Student: How does an antibody hold a patch where acidic side chains sit among exposed hydrophobic ones? The target is a GIY-YIG nuclease family protein from the Patescibacteria group.

Target sequence: MYFVYLLQSEKDHQYYIGQTQDLSIRLEQHNAGTVRSTRHRTPFRLVGHETHPTRAEARWREYTLKRSAHQRKKFIEKLTHIPG

Starting Fv: VH: QVQLQQPGAELVKPGASVKVSCKASGYTVTVYFLYWVKQRPGQGLEWIGRIFSPTGQINYNQKFKGKATLTVDKSSSTAYMQLSSLTSEDSAVYYCAIDILQRKQSLDYWGQGTSVTVSS VL: DIVMTQSQKFMSTSVGDRVSVTCKASQNINNGLAWYQQKPGQSPKALIYSASNRYSGVPDRFTGSGSGTDFTLTISNVQSEDLAEYFCQQYSSRPFTFGAGTKLELK

Tutor: It must cover the greasy surface while giving buried polar groups partners. Initially, H:F52 lies against L23, S24, L27 and L46, while H:R50 and L:R94 pair with E28. H: and L: mark the heavy and light chains, target residues have no prefix, and numbering is sequential along each chain. All structures and binding effects here are computed, not measured. The baseline means the best design so far.

Student: What about Y to R at position L:91, where the tyrosine has no stable target contact?

Tutor: It is predicted to impair binding. The model cannot place this variant reliably, so contacts offer no explanation.

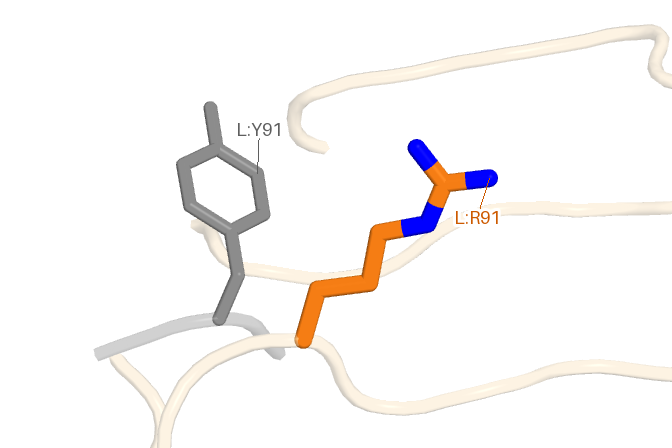
Y to R at position L:91, old side chain gray and new orange, with no target residue (blue in other close-ups) near enough to draw. In every panel, a dashed line is a polar contact in that particular model; the discussion ignores those that don't recur across predictions.

Student: And R to S at position H:50, whose arginine forms a salt bridge with E28?

Tutor: Predicted affinity is about unchanged, so the baseline stays. Serine makes no lasting contact, but the pose shifts: H:F33 reaches E28 and H:Q57 hydrogen-bonds to D22 and S24, while some CDR-H2 packing disappears. The gains may offset the losses.

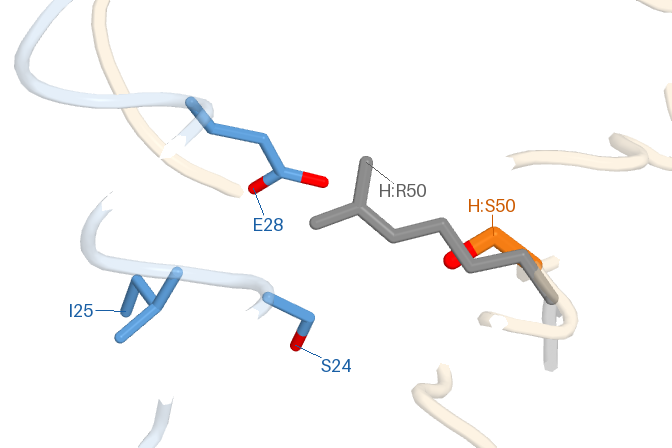
R to S at position H:50, with S24, I25 and E28.

Student: Suppose we combine F to W at position H:52, Q to N at position H:57 and L to V at position H:101?

Tutor: H:F52 covers the leucine patch, H:Q57 touches F3 and D22 and bonds to the backbone of Q21 and L23, and H:L101 grazes F44. The combination scores far below the baseline, with no reliable pose. A bulkier ring or shorter amide might spoil the fit, but no single mutation can be blamed.

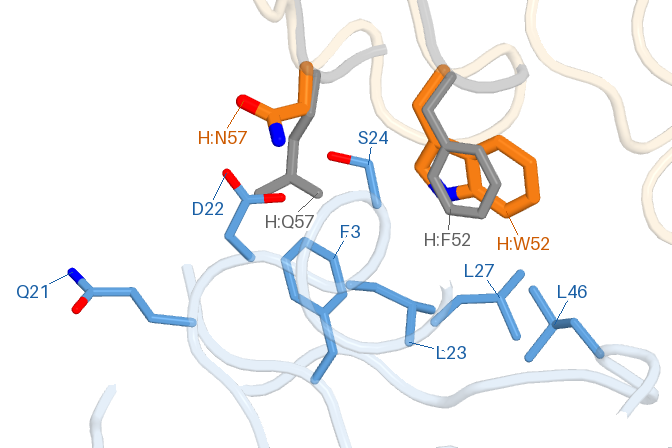
F to W at position H:52 and Q to N at position H:57, laid onto the earlier pose, with F3, Q21, L23 and L46.

Student: L:R94 rests against I25 and pairs with E28. What does R to T at position L:94 do?

Tutor: Predicted affinity is lower. The new pose is uncertain, but threonine plausibly lacks the reach and charge this acidic region suits.

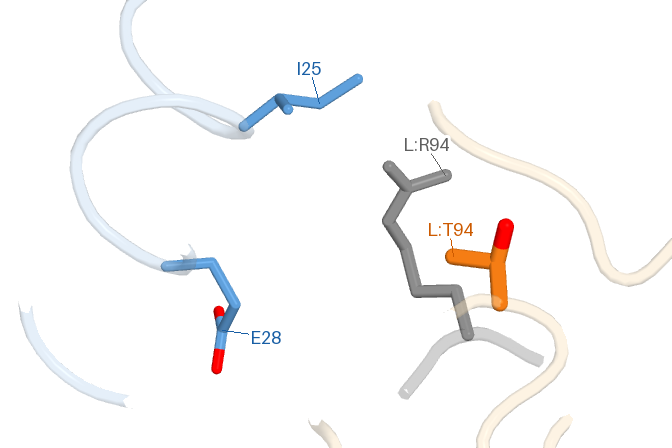
R to T at position L:94, with I25 and E28.

Student: How about L to F at position H:101, the CDR-H3 residue grazing F44?

Tutor: That variant is less likely to bind, by the model. No dependable pose emerges to show why.

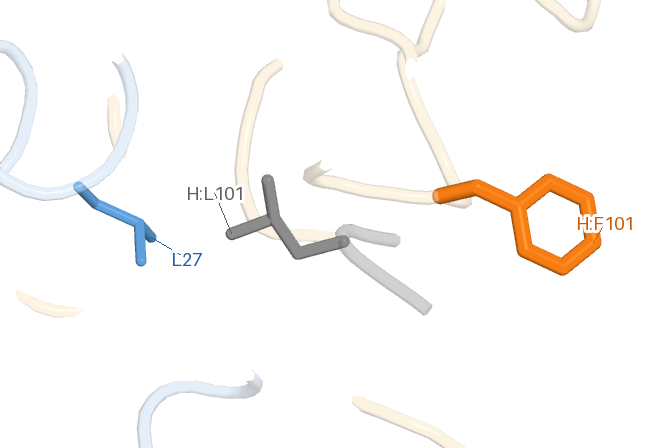
L to F at position H:101, with L27.

Student: In CDR-H1, H:V31 touches L46. What happens with V to I at position H:31?

Tutor: It scores below the baseline. The extra carbon may crowd that contact, though without a trustworthy pose this is a guess.

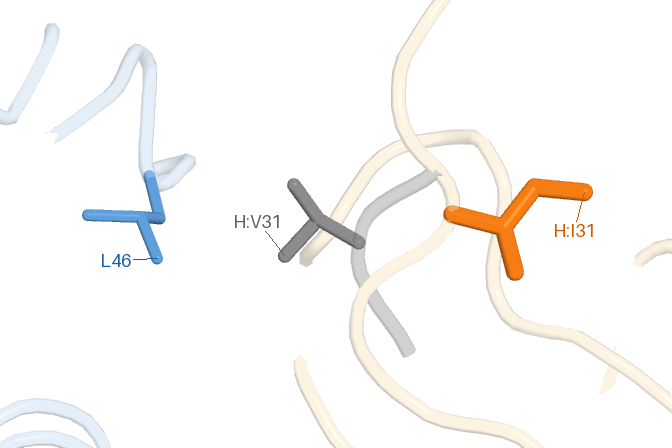
V to I at position H:31, with L46.

Student: And F to Y at position L:96, where the ring lies against E28?

Tutor: It scores level with the baseline and is not kept. The hydroxyl hydrogen-bonds to E28, perhaps only repaying the cost of taking both groups out of water.

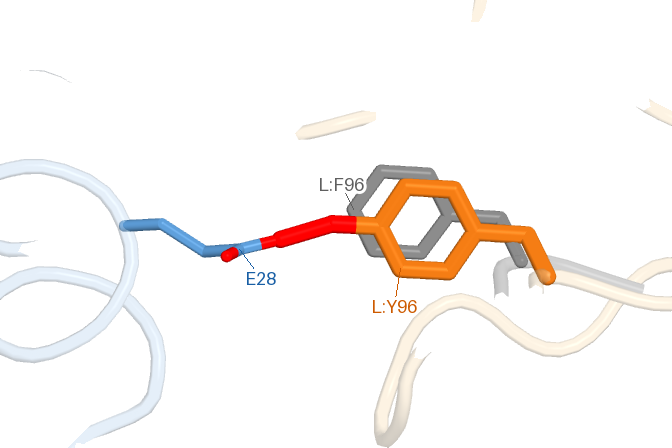
F to Y at position L:96, with E28.

Student: H:K104 brushes N31 and T42. What about K to R at position H:104?

Tutor: This is predicted to improve binding and enters the baseline. Arginine hydrogen-bonds to the backbone of N31. Its longer, branched end probably reaches an acceptor that lysine misses, while preserving the charge.

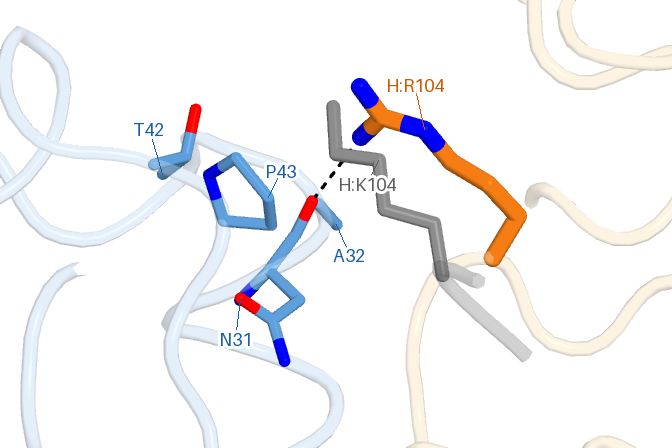
K to R at position H:104, with N31, A32, T42 and P43.

Student: What does G to L at position L:32 do? That CDR-L1 glycine has no regular target partner.

Tutor: Predicted affinity hardly moves, so glycine stays. Leucine touches A32, and H:N59 gains a hydrogen bond to D22, but these contacts apparently add little in this pose.

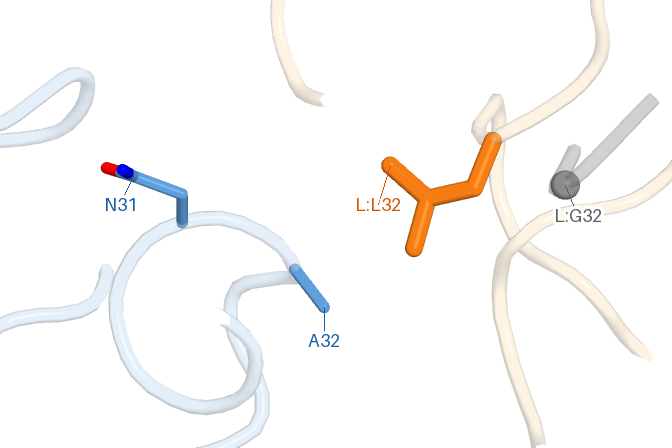
G to L at position L:32, with N31 and A32.

Student: Consider F to L at position H:33, T to I at position H:55 and L to V at position H:101 together.

Tutor: H:F33 sits on S24, H:T55 sits on F3 and L23, and H:L101 has no persistent contact. Predicted affinity is far lower, and the pose is unresolved. Both triple mutants so far contain H:V101, but neither isolates its effect.

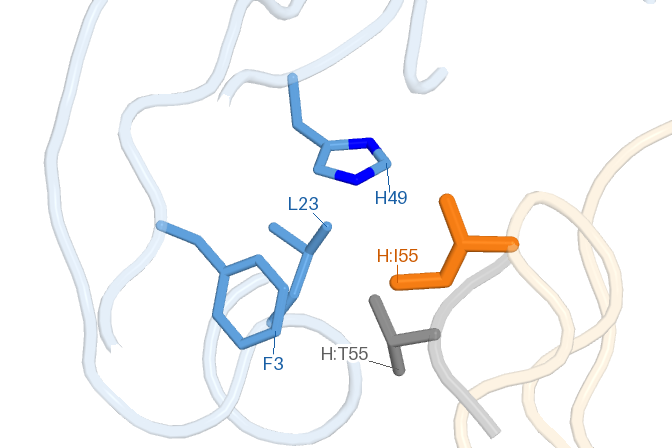
T to I at position H:55, with F3, L23 and H49.

Student: What about F to N at position H:33, Y to R at position L:91 and R to K at position L:94?

Tutor: Beforehand, H:F33 touches S24, L:Y91 has no stable partner, and L:R94 touches I25 and pairs with E28. The trio scores above the baseline and replaces it. The pose shifts: H:N33 hydrogen-bonds to S24, L:R91 forms a salt bridge with E28, and L:K94 pairs with D22 while touching I25. H:R50 leaves E28 for D22 and S24.

Both acids now have positive partners, which may explain the gain. The credit belongs to the set, since L:R91 alone is predicted to impair binding in the starting design.

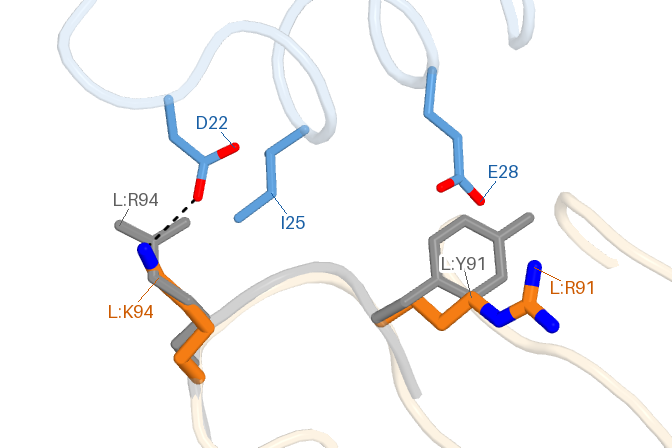
R to K at position L:94 and Y to R at position L:91, with the old binder laid onto the new pose beside D22, I25 and E28.

Student: H:Q57 now touches F3 and bonds to the Q21 backbone. How does Q to N at position H:57 fare alone?

Tutor: By the model, it is less likely to bind. Asparagine only skims F3 and loses the backbone bond, suggesting that the amide needs glutamine's extra carbon to reach.

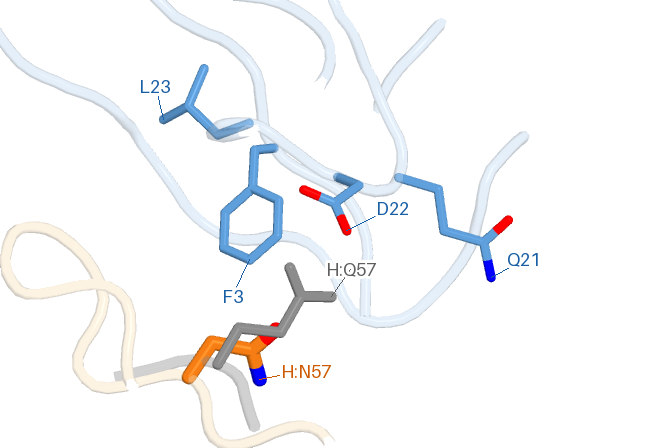
Q to N at position H:57, with F3, Q21, D22 and L23.

Student: And N to I at position H:33, where asparagine hydrogen-bonds to S24?

Tutor: It is predicted to impair binding greatly. Isoleucine still meets S24 but cannot bond to its hydroxyl, probably leaving a polar group covered and poorly satisfied.

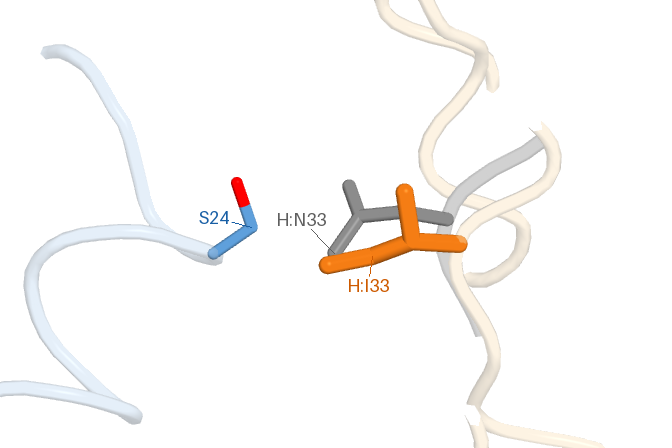
N to I at position H:33, with S24.

Student: H:T55 lies against F3 and the target's H49. What about T to S at position H:55?

Tutor: Predicted affinity is lower. Serine keeps F3 but loses H49, so threonine's methyl group likely fills useful space.

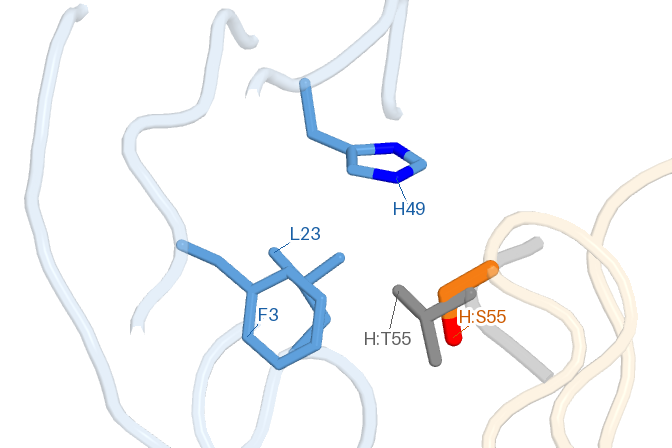
T to S at position H:55, with F3, L23 and H49.

Student: What follows from N to H at position L:31, which contacts T34?

Tutor: The model sees no real difference, and asparagine stays. Histidine also touches T34, and L:N53 picks up A32. This spot seems to accept either side chain.

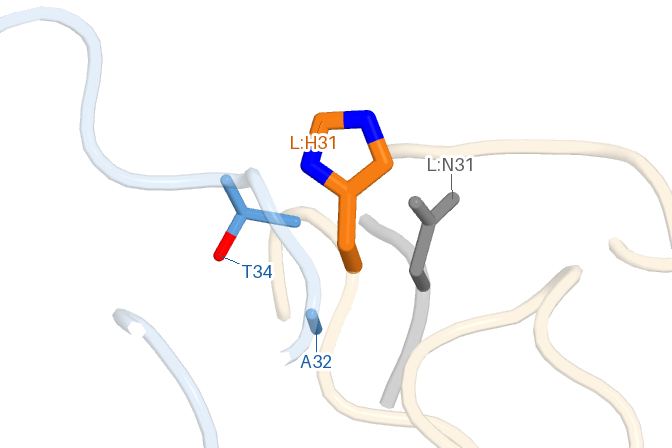
N to H at position L:31, with A32 and T34.

Student: L:G32 still lacks a stable contact. What does G to L at position L:32 do on this baseline?

Tutor: Here predicted affinity is higher, and the mutation is kept. Leucine now lies against E28, as does L:R91 in addition to its salt bridge. H:L101 reaches S24, and H:Q102 reaches R45. The shifted pose probably lets leucine enclose the charged pair, whereas in the earlier, neutral trial it meets only A32.

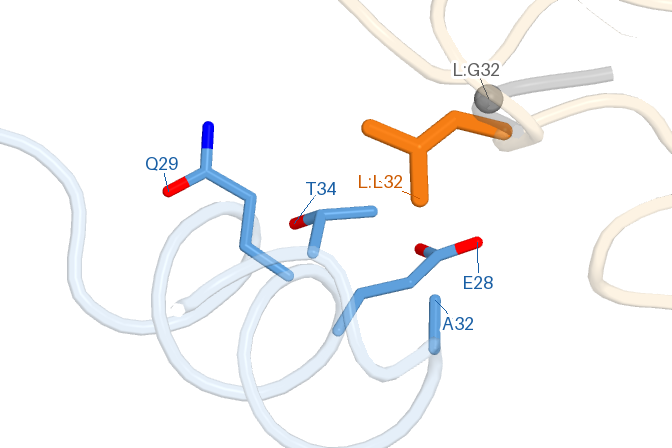
G to L at position L:32, with E28, Q29, A32 and T34.

Student: How about N to I at position H:59, which just brushes D22?

Tutor: It scores above the baseline and is carried forward. Isoleucine also only brushes D22. H:T55 gains L23, while the contacts of H:V31 with L46, H:L101 with S24 and H:Q102 with R45 drop away. These changes don't explain the gain.

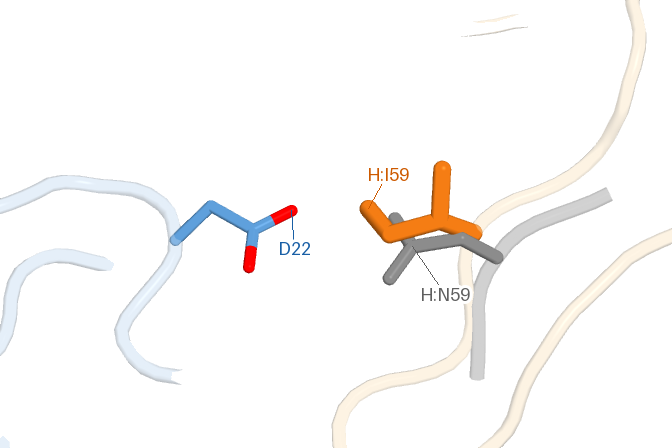
N to I at position H:59, with D22.

Student: And N to L at position H:33, the hydrogen-bond partner of S24?

Tutor: The model finds it far less likely to bind. Leucine hardly reaches S24. As with isoleucine, losing the hydrogen bond is the likely cause.

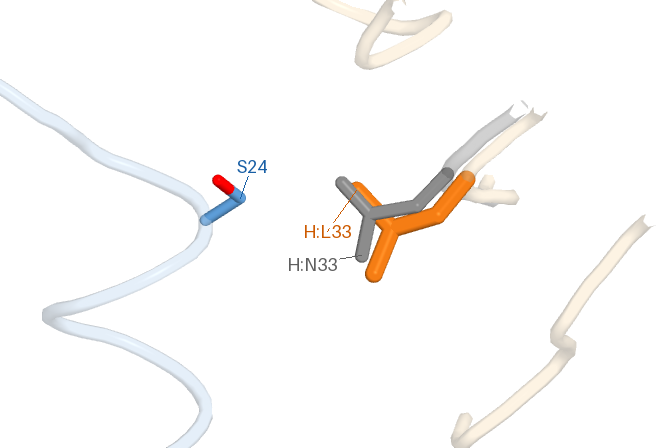
N to L at position H:33, with S24.

Student: Which design is best overall?

Tutor: The baseline carrying H:N33, H:I59, H:R104, L:L32, L:R91 and L:K94. Its predicted affinity is far higher than the starting design's, and its interface is modelled with confidence.

Final sequence: VH: QVQLQQPGAELVKPGASVKVSCKASGYTVTVYNLYWVKQRPGQGLEWIGRIFSPTGQIIYNQKFKGKATLTVDKSSSTAYMQLSSLTSEDSAVYYCAIDILQRRQSLDYWGQGTSVTVSS VL: DIVMTQSQKFMSTSVGDRVSVTCKASQNINNLLAWYQQKPGQSPKALIYSASNRYSGVPDRFTGSGSGTDFTLTISNVQSEDLAEYFCQQRSSKPFTFGAGTKLELK

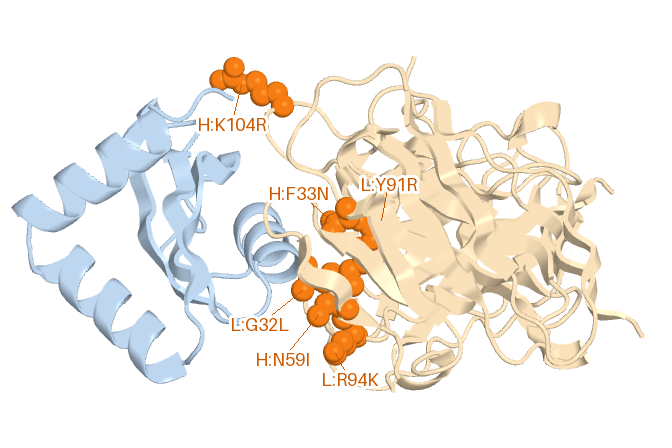
The final complex, target pale blue and binder pale orange, with side chains that differ from the start as orange spheres.

Student: So what does this target want from a binder?

Tutor: The predictions favor matched polar partners: asparagine at H:33 for S24, arginine at H:50 for D22 and S24, and arginine at L:91 for E28, with leucine at L:32 covering E28 and Q29. These choices depend on context, since L:R91 is favored only in the trial that also brings H:N33 and L:K94, and L:L32 only afterwards.

On the hydrophobic side, they favor keeping H:F52 and H:P54 over the leucine patch, threonine at H:55 against F3, L23 and H49, and glutamine at H:57, long enough to reach the Q21 backbone. L:F96 covers I25, while L:N30, L:N31 and L:S50 meet the edge at A32 and T34. H:R104 and H:I59 are also favored, though neither is among the main final contacts.

The predictions argue against aliphatic residues at H:33, shorter side chains at H:55 and H:57 and, at least in the starting design, threonine at L:94 or added bulk at H:31 and H:101.